# Editing a minibinder against Elongin-B

The target is Elongin-B: MDVFLMVRRKNVTLFLDAKESTTVIELKKIIKGILKKNLDEILLYKDNQQIDETKTLGDVGYTSVTAKAQAPATIGLVFKQDDGTFEPLEITELSTPPDLPEVMKPQETAASHAQECN

The starting binder is: QQIVIFRIRGKIFIFNLKNFSELFLIKLFLLLIFLVKEGVTEVKDVKADKNSVSLYKKKNGKEFYEKYDFNQ

This is the structural model for those sequences.
Amino acid sequence: MDVFLMVRRKNVTLFLDAKESTTVIELKKIIKGILKKNLDEILLYKDNQQIDETKTLGDVGYTSVTAKAQAPATIGLVFKQDDGTFEPLEITELSTPPDLPEVMKPQETAASHAQECN
Amino acid sequence: QQIVIFRIRGKIFIFNLKNFSELFLIKLFLLLIFLVKEGVTEVKDVKADKNSVSLYKKKNGKEFYEKYDFNQ
């Protein structure tokens, strides 16, 4: 009954565990505490559809089968802009082709075993 | 610039990690889940390279330095 999620917005990724019985409003409260945004300043999306706050994660489709620790499910996150409108949602995980051929190489670290001498 | 935050069973871990793939971050997530299940209460001084993570962890009031190789 555990579910594992990635909450993603632009350069921010929040990995978390929850329960299928966790409500969306409870999840928003967790995000508020971490990212310091008011509940009315954030929206959560599954794919391109805004998630109903009164439903549980299980009701929305996040289950222990679809949201595993080794393959967490993604929730989109958008913030309210200064003009009172919400920013557009971009779901970068659905844009697969450009990232794979140029796998971000970490800064070169050919000495990956250098710490074994301790 | 990436901002990556982990929240596992109410414990929050924030790492200043740059230039790491989503796959690496998922492996780190799995490691942190495992450590929390073993009773680790704190993790600090995290160093990562291409296929491994080295860190200090606190368990039962003691600190341990360990390296975890993601290829194993």
């Amino acid at each position: 009954m555990d579910v594992f999620l990635m909450v993603r917005r632009k350069n921010v990724t929040l990995f978390l565990d929850a329960k299928e019985s966790t409500t969306v409003i409870e999840l928003k409260k967790i995000i508020k505490g971490i990212l310091k945004k008011n509940l009315d300043e954030i929206l959560l999306y599954k794919d391109n559809q805004q998630i109903d706050e009164t439903k549980t994660l299980g009701d929305v489709g996040y289950t222990s089968v679809t949201a595993k620790a080794q393959a967490p499910a993604t929730i989109g996150l958008v913030f309210k802009q200064d003009d009172g409108t919400f920013e557009p949602l971009e779901i970068t995980e659905l844009s697969t082709p450009p990232d794979l051929p140029e796998v971000m190489k970490p800064q070169e670290t050919a000495a990956s075993h250098a710490q074994e001498c301790n | 610039q990436q901002i990556v935050i982990f929240r596992i069973r109410g414990k929050i871990f924030i790492f200043n990690l740059k230039n790491f793939s989503e796959l690496f971050l998922i492996k780190l997530f799995l490691l942190l889940i495992f450590l929390v299940k073993e009773g680790v209460t704190e993790v600090k001084d995290v160093k990562a390279d291409k296929n491994s993570v080295s860190l200090y962890k606190k368990k039962n009031g003691k600190e341990f330095y360990e390296k975890y190789d993601f290829n194993q």

All structures and binding effects described here are computed predictions, and none has been measured.

## 1. I3→L/L23→R/K57→F

Problem: What does I3→L/L23→R/K57→F, in the binder's first strand, helix and fourth strand, do to the starting design?

Solution: Predicted affinity rises, and this variant becomes the parent, the design that receives further edits. Like isoleucine, L3 forms backbone hydrogen bonds with target N11 and T13 and rests against V12. Binder positions 23 and 57 make no lasting contact before or after, so the contacts leave the gain unexplained.

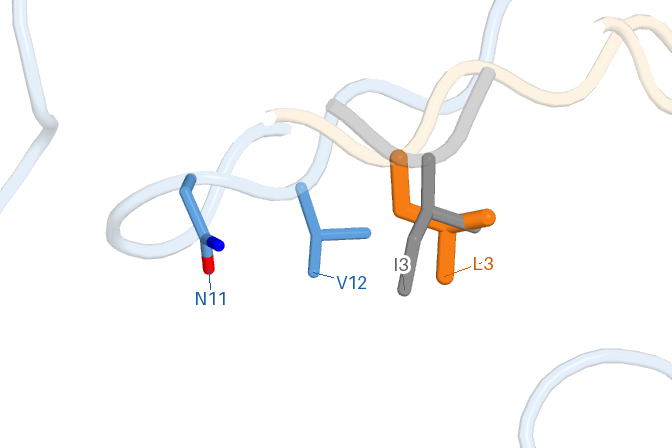
I3→L beside target N11 and V12, with the old side chain gray, the new one orange and target residues blue. In every panel, a dashed line is a polar contact in that particular model; some don't hold up in repeat predictions, and the text doesn't count them.

## 2. F29→Y

Problem: What follows when F29→Y adds a hydroxyl to a ring on the binder's helix?

Solution: The variant ranks better and becomes the parent. Y29 keeps the contacts with target F4, F15 and P72 but stops packing against L16. The binder repositions, losing backbone hydrogen bonds from its R7 and R9 to target D17 and the salt bridge from its E22 to target R8. A polar-tipped ring may suit this patch, though these losses do not show why.

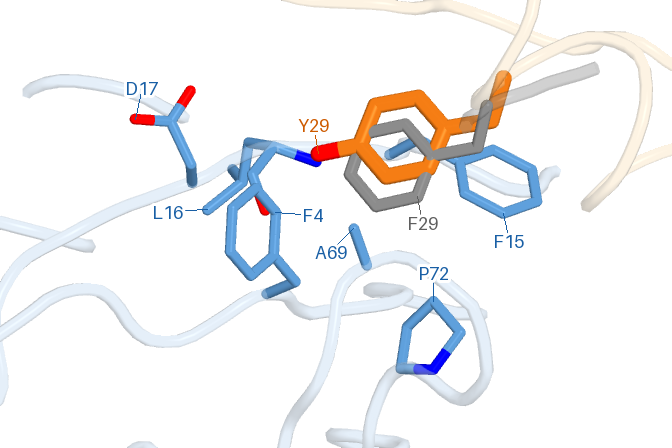
F29→Y among target F4, F15, L16, D17, A69 and P72.

## 3. F6→L/E22→Y/R23→K

Problem: How does F6→L/E22→Y/R23→K, spanning the first strand and helix, compare with the parent?

Solution: It ranks worse and is dropped. Binder L6 still meets target F15, and K23 stays uninvolved. Y22 retains target M6 and L94 and adds a backbone hydrogen bond with S95, while in the altered pose binder Y29 reaches target A69. Added contacts evidently need not improve a design, and the cause of the loss is unclear.

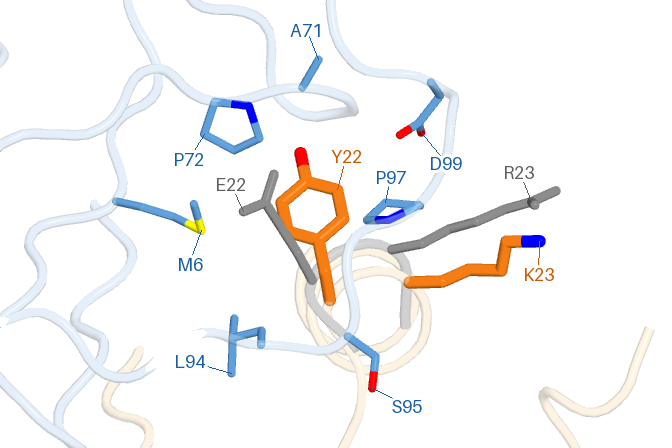
E22→Y and R23→K, with target residues including M6, L94 and S95.

## 4. Q1→I/F20→M/R23→G

Problem: Q1→I/F20→M/R23→G alters two loop positions and the helix. Which way does the prediction move?

Solution: Predicted affinity falls, so the parent stays. The binder moves, keeping the backbone hydrogen bond from position 1 to target N11. M20 grazes only target L94, whereas F20 also grazed S95. Position 23 has no persistent contact, but flexible glycine may destabilize the helix, a possibility this combination cannot isolate.

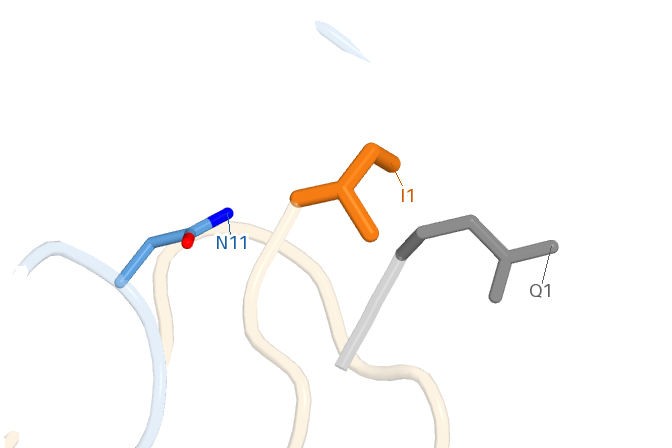
Q1→I beside target N11.

## 5. E22→S/I26→E

Problem: What happens when E22→S/I26→E moves a negative charge one turn along the helix?

Solution: The variant ranks worse and is set aside. Binder E22 lay against target M6 and L94, but in the new pose the small serine only skims L94 and S95. Binder I26 covered target F15, Q70 and P72, and glutamate keeps only P72. Reduced packing at either position could explain the loss.

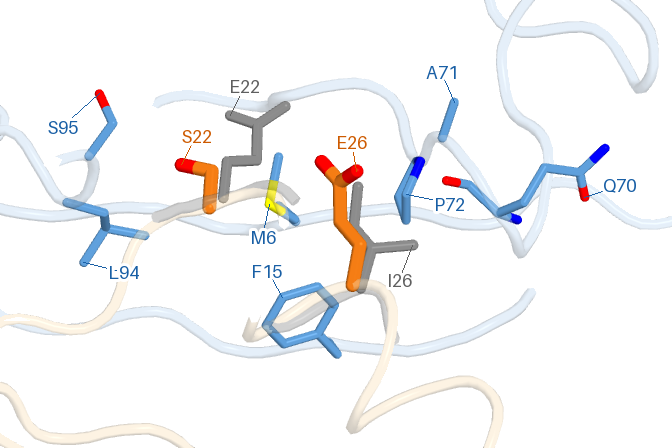
E22→S/I26→E near target M6, F15, P72 and L94, with the old binder overlaid on the new pose.

## 6. N19→S/R23→H/I26→L

Problem: How does the binder respond to N19→S/R23→H/I26→L, in the helix and the loop before it?

Solution: Its predicted affinity falls, and the edits are discarded. As the binder resettles, S19 lacks asparagine's backbone hydrogen bond to target S95, and L26 holds target F15 and P72 but loses Q70. H23, like arginine, has no regular partner. Isoleucine's shape may matter at 26, although the lost hydrogen bond is another candidate.

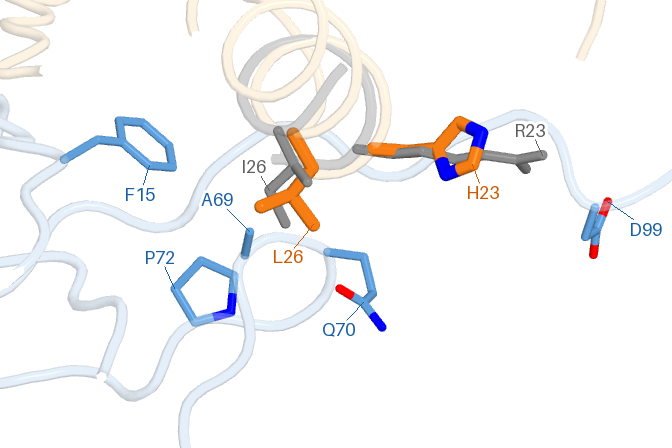
I26→L and R23→H, with target F15, A69, Q70, P72 and D99.

## 7. L3→W/F6→E

Problem: What does L3→W/F6→E do by bringing bulk and charge to the first strand?

Solution: Predicted affinity is about level, and the parent remains. Despite some binder movement, W3 preserves the backbone bonds to target N11 and T13 and the contact with V12. E6 lies against target F15 as phenylalanine did, perhaps through its methylene groups. Both positions seem tolerant, unless the effects cancel.

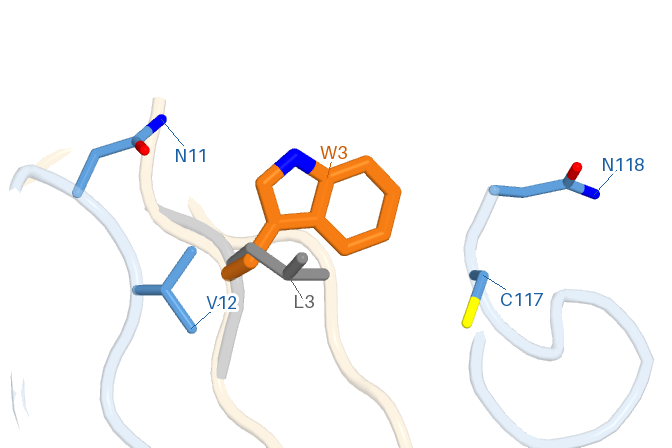
L3→W near target N11, V12, C117 and N118, with the old binder overlaid on the new pose.

## 8. Y29→E

Problem: Where does Y29→E, exchanging a ring on the helix for an acid, rank?

Solution: It ranks worse, so tyrosine stays. Binder Y29 spanned target F4, F15 and P72, whereas E29 reaches only F15 in a changed pose. A broad ring probably covers this nonpolar patch better than a carboxylate, which is costly to remove from water.

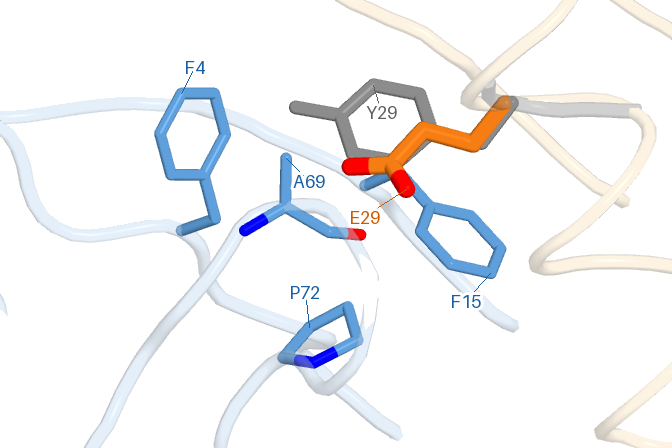
Y29→E near target F4, F15, A69 and P72, with the old binder overlaid on the new pose.

## 9. D49→E/K58→I

Problem: What comes of D49→E/K58→I, in the third and fourth strands?

Solution: Predicted affinity rises, making this the new parent. Neither position engages the target consistently, before or after, although the binder sits differently. Isoleucine favors strands and might steady the fold, but the contacts offer no explanation and neither edit can take sole credit.

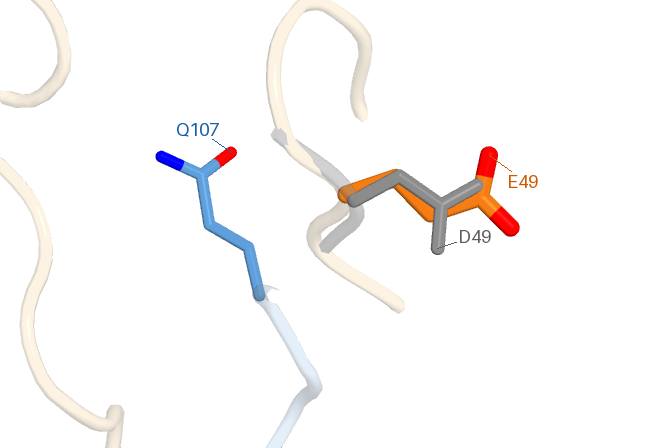
D49→E near target Q107, with the old binder overlaid on the new pose.

## 10. I5→S/I12→F

Problem: I5→S/I12→F replaces isoleucines in the first and second strands. What is the effect?

Solution: Predicted affinity falls sharply, and the parent stands. Binder S5 keeps the backbone bonds to target T13 and F15 and the contact with L14, but loses I34. Binder position 12 meets target I34 either way, and the adjusted pose brings binder Q2 against target L94. Lost hydrophobic packing at 5 is a plausible cause, though the bulkier F12 may contribute.

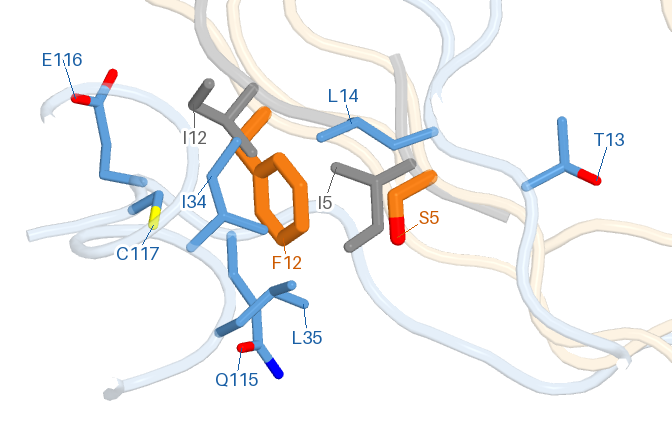
I5→S/I12→F, with target residues including T13, L14, I34 and L35.

## 11. V46→A

Problem: How does trimming a third-strand side chain with V46→A affect the ranking?

Solution: It stays about the same, and valine is retained. V46 had no stable partner on the target, and after the binder moves, A46 merely brushes target A110 and A111. Such marginal contact seems to count for little.

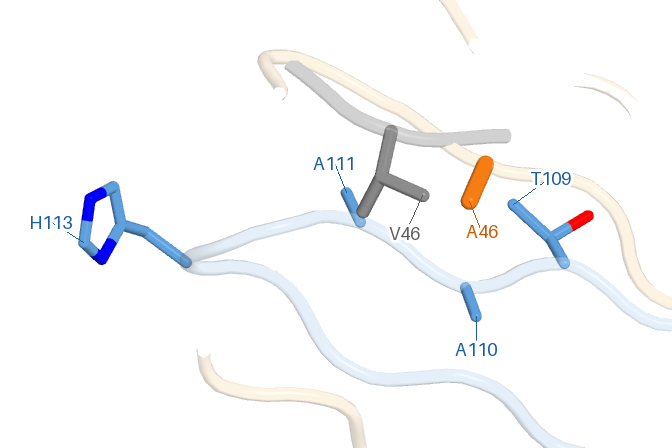
V46→A near target T109, A110, A111 and H113.

## 12. I5→N/Y29→W

Problem: What results from I5→N/Y29→W, with an amide on the first strand and a larger ring on the helix?

Solution: The variant ranks far worse and is dropped. Binder N5 keeps isoleucine's backbone bonds and still meets target L14 and I34. Y29 hydrogen-bonds to the backbone of target L16 in this parent. W29 bonds to that of A69 instead, lying against F4, F15 and L16 but leaving P72. Binder R9 regains its backbone bond to target D17. A polar group among nonpolar neighbors at 5 would fit variant 10 as well, but tryptophan may share the blame.

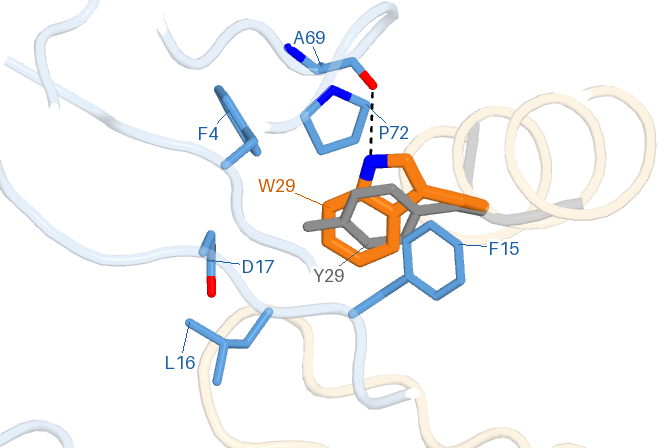
Y29→W among target F4, F15, L16, D17, A69 and P72.

## 13. F20→E

Problem: What does F20→E do in the loop before the helix?

Solution: Predicted affinity hardly moves, and the edit is not kept. Binder F20 lightly touched target L94, while E20, in a different pose, forms a backbone hydrogen bond with target S95. That bond does not use the acidic side chain and brings no evident net benefit.

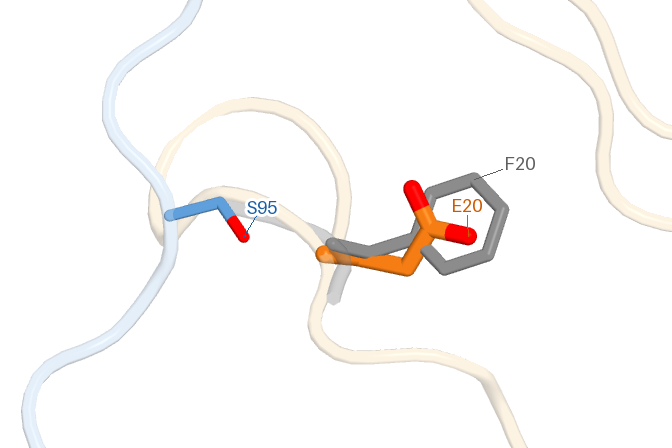
F20→E beside target S95, with the old binder overlaid on the new pose.

## 14. L30→Q/V43→N/V46→S

Problem: How does L30→Q/V43→N/V46→S fare, with polar residues entering the helix and third strand?

Solution: Predicted affinity falls steeply, leaving the parent in place. Binder Q30 meets target A69 and Q70 as leucine did, positions 43 and 46 stay disengaged, and binder Y29 gains a hydrogen bond to the backbone of target D17. These contacts do not explain the drop. Poorer hydrophobic burial at 30 or a less stable strand might.

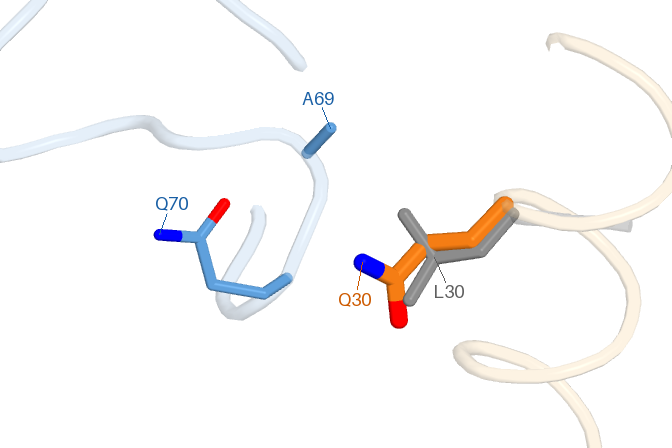
L30→Q beside target A69 and Q70.

## 15. S21→N

Problem: Where does S21→N, just ahead of the helix, leave the design?

Solution: It ranks about even with the parent, which is kept. Binder S21 grazed target L94 and S95, and the longer asparagine sits more fully against S95. Closer contact with this target loop apparently adds little.

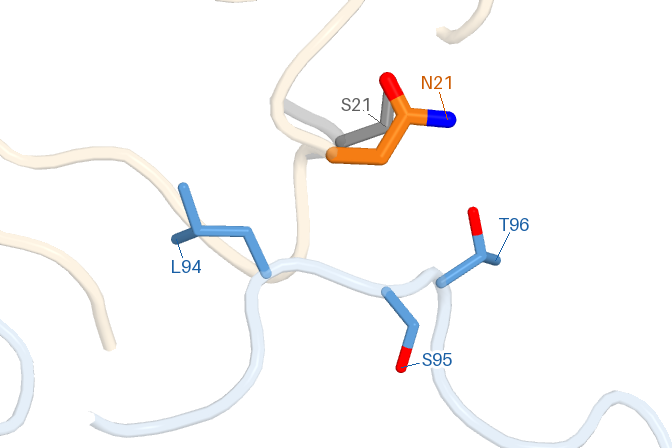
S21→N near target L94, S95 and T96.

## 16. I33→D

Problem: What happens when I33→D places an acid farther along the helix?

Solution: Predicted affinity falls, so isoleucine stays. Binder I33 made glancing contact with target F4 and A69, which aspartate loses. The binder moves, its Q2 meeting target L94 and its Y29 losing the hydrogen bond to target L16. Aspartate's charge or low helix propensity may disturb how the helix sits.

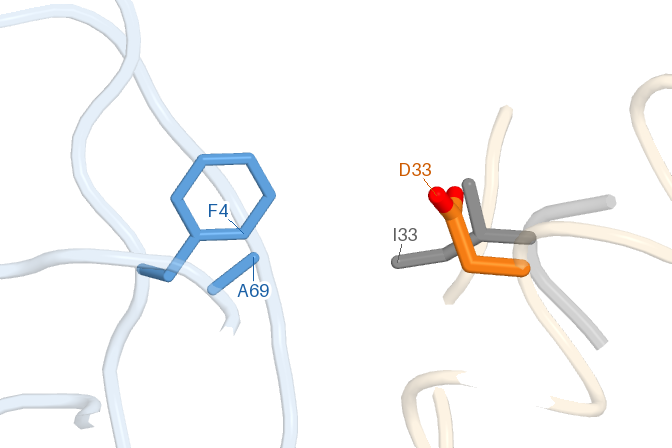
I33→D beside target F4 and A69.

## 17. Q2→N/D45→N

Problem: How does Q2→N/D45→N, in the first and third strands, compare?

Solution: This variant ranks worse and is not carried forward. Binder Q2 skimmed target N11 and L94, while in the new pose N2 skims only N11. Binder position 45 gains a faint contact with target A111. Such small differences leave the loss unexplained.

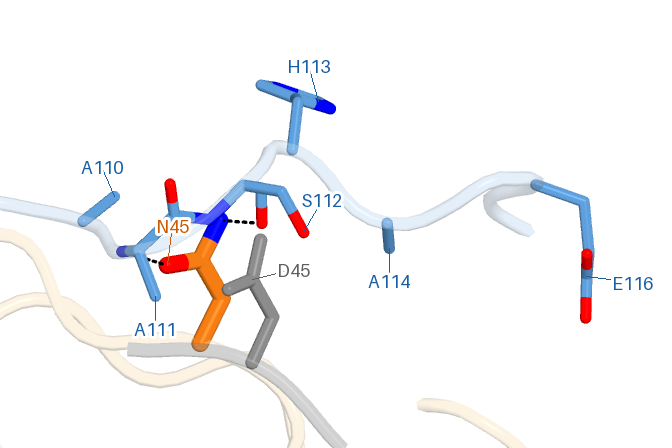
D45→N, with target residues including A110, A111 and S112.

## 18. L3→F

Problem: What does L3→F change by putting a ring on the first strand?

Solution: Predicted affinity is essentially unchanged, and leucine remains. The binder adjusts, but F3 keeps the backbone bonds to target N11 and T13 and the contact with V12. Together with variant 7, this suggests that position 3 accepts several large hydrophobic side chains.

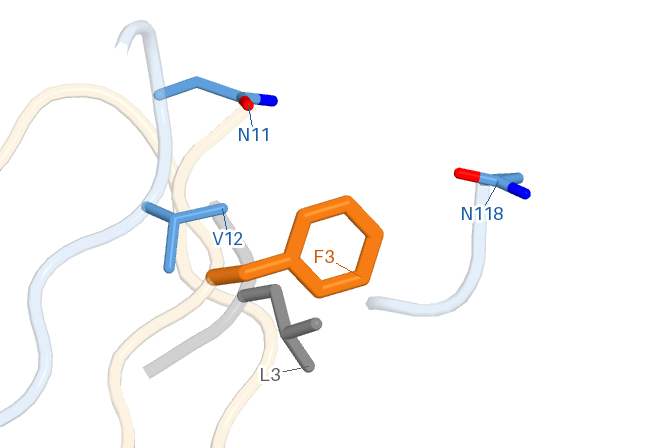
L3→F near target N11, V12 and N118.

## The resulting design and what the predictions favor

Variant 9 is the best overall, carrying I3→L/L23→R/F29→Y/D49→E/K57→F/K58→I. It ranks far better than the start, and its interface is predicted with confidence.

Its sequence is: QQLVIFRIRGKIFIFNLKNFSERFLIKLYLLLIFLVKEGVTEVKDVKAEKNSVSLYFIKNGKEFYEKYDFNQ

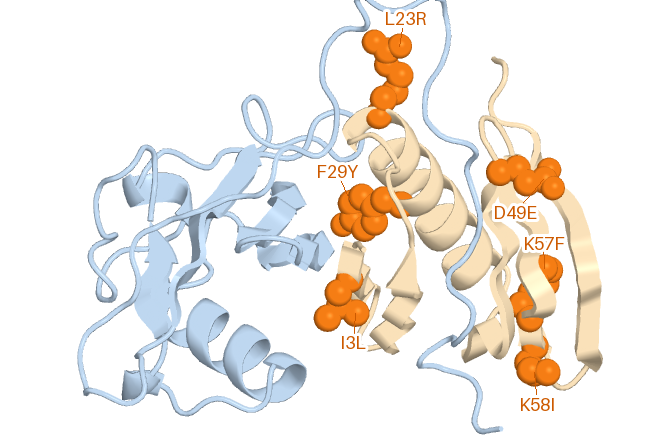
The final complex, with the target pale blue, the binder pale orange and side chains that differ from the start as orange spheres.

The predictions favor a binder strand that pairs, through the backbone of positions 3, 5 and 7, with target N11, T13 and F15. Position 3 accepts various large hydrophobic residues. Position 5 appears to need a nonpolar side chain such as isoleucine against target L14 and I34, although its polar replacements both come with another edit.

On the binder's helix, they favor tyrosine at 29 over phenylalanine or glutamate, covering target F4, F15 and P72, and isoleucine over aspartate at 33. Combined edits suggest, less firmly, keeping binder E22 against target M6 and L94, binder I26 against target F15, Q70 and P72, and binder L30 against target A69 and Q70.

The edits to avoid are acids at binder 29 and 33 and, probably, polar residues at 5, 26 and 30. Extra contacts from loop positions 20 and 21 bring no clear predicted gain, while edits away from the interface can matter in ways the contacts do not reveal.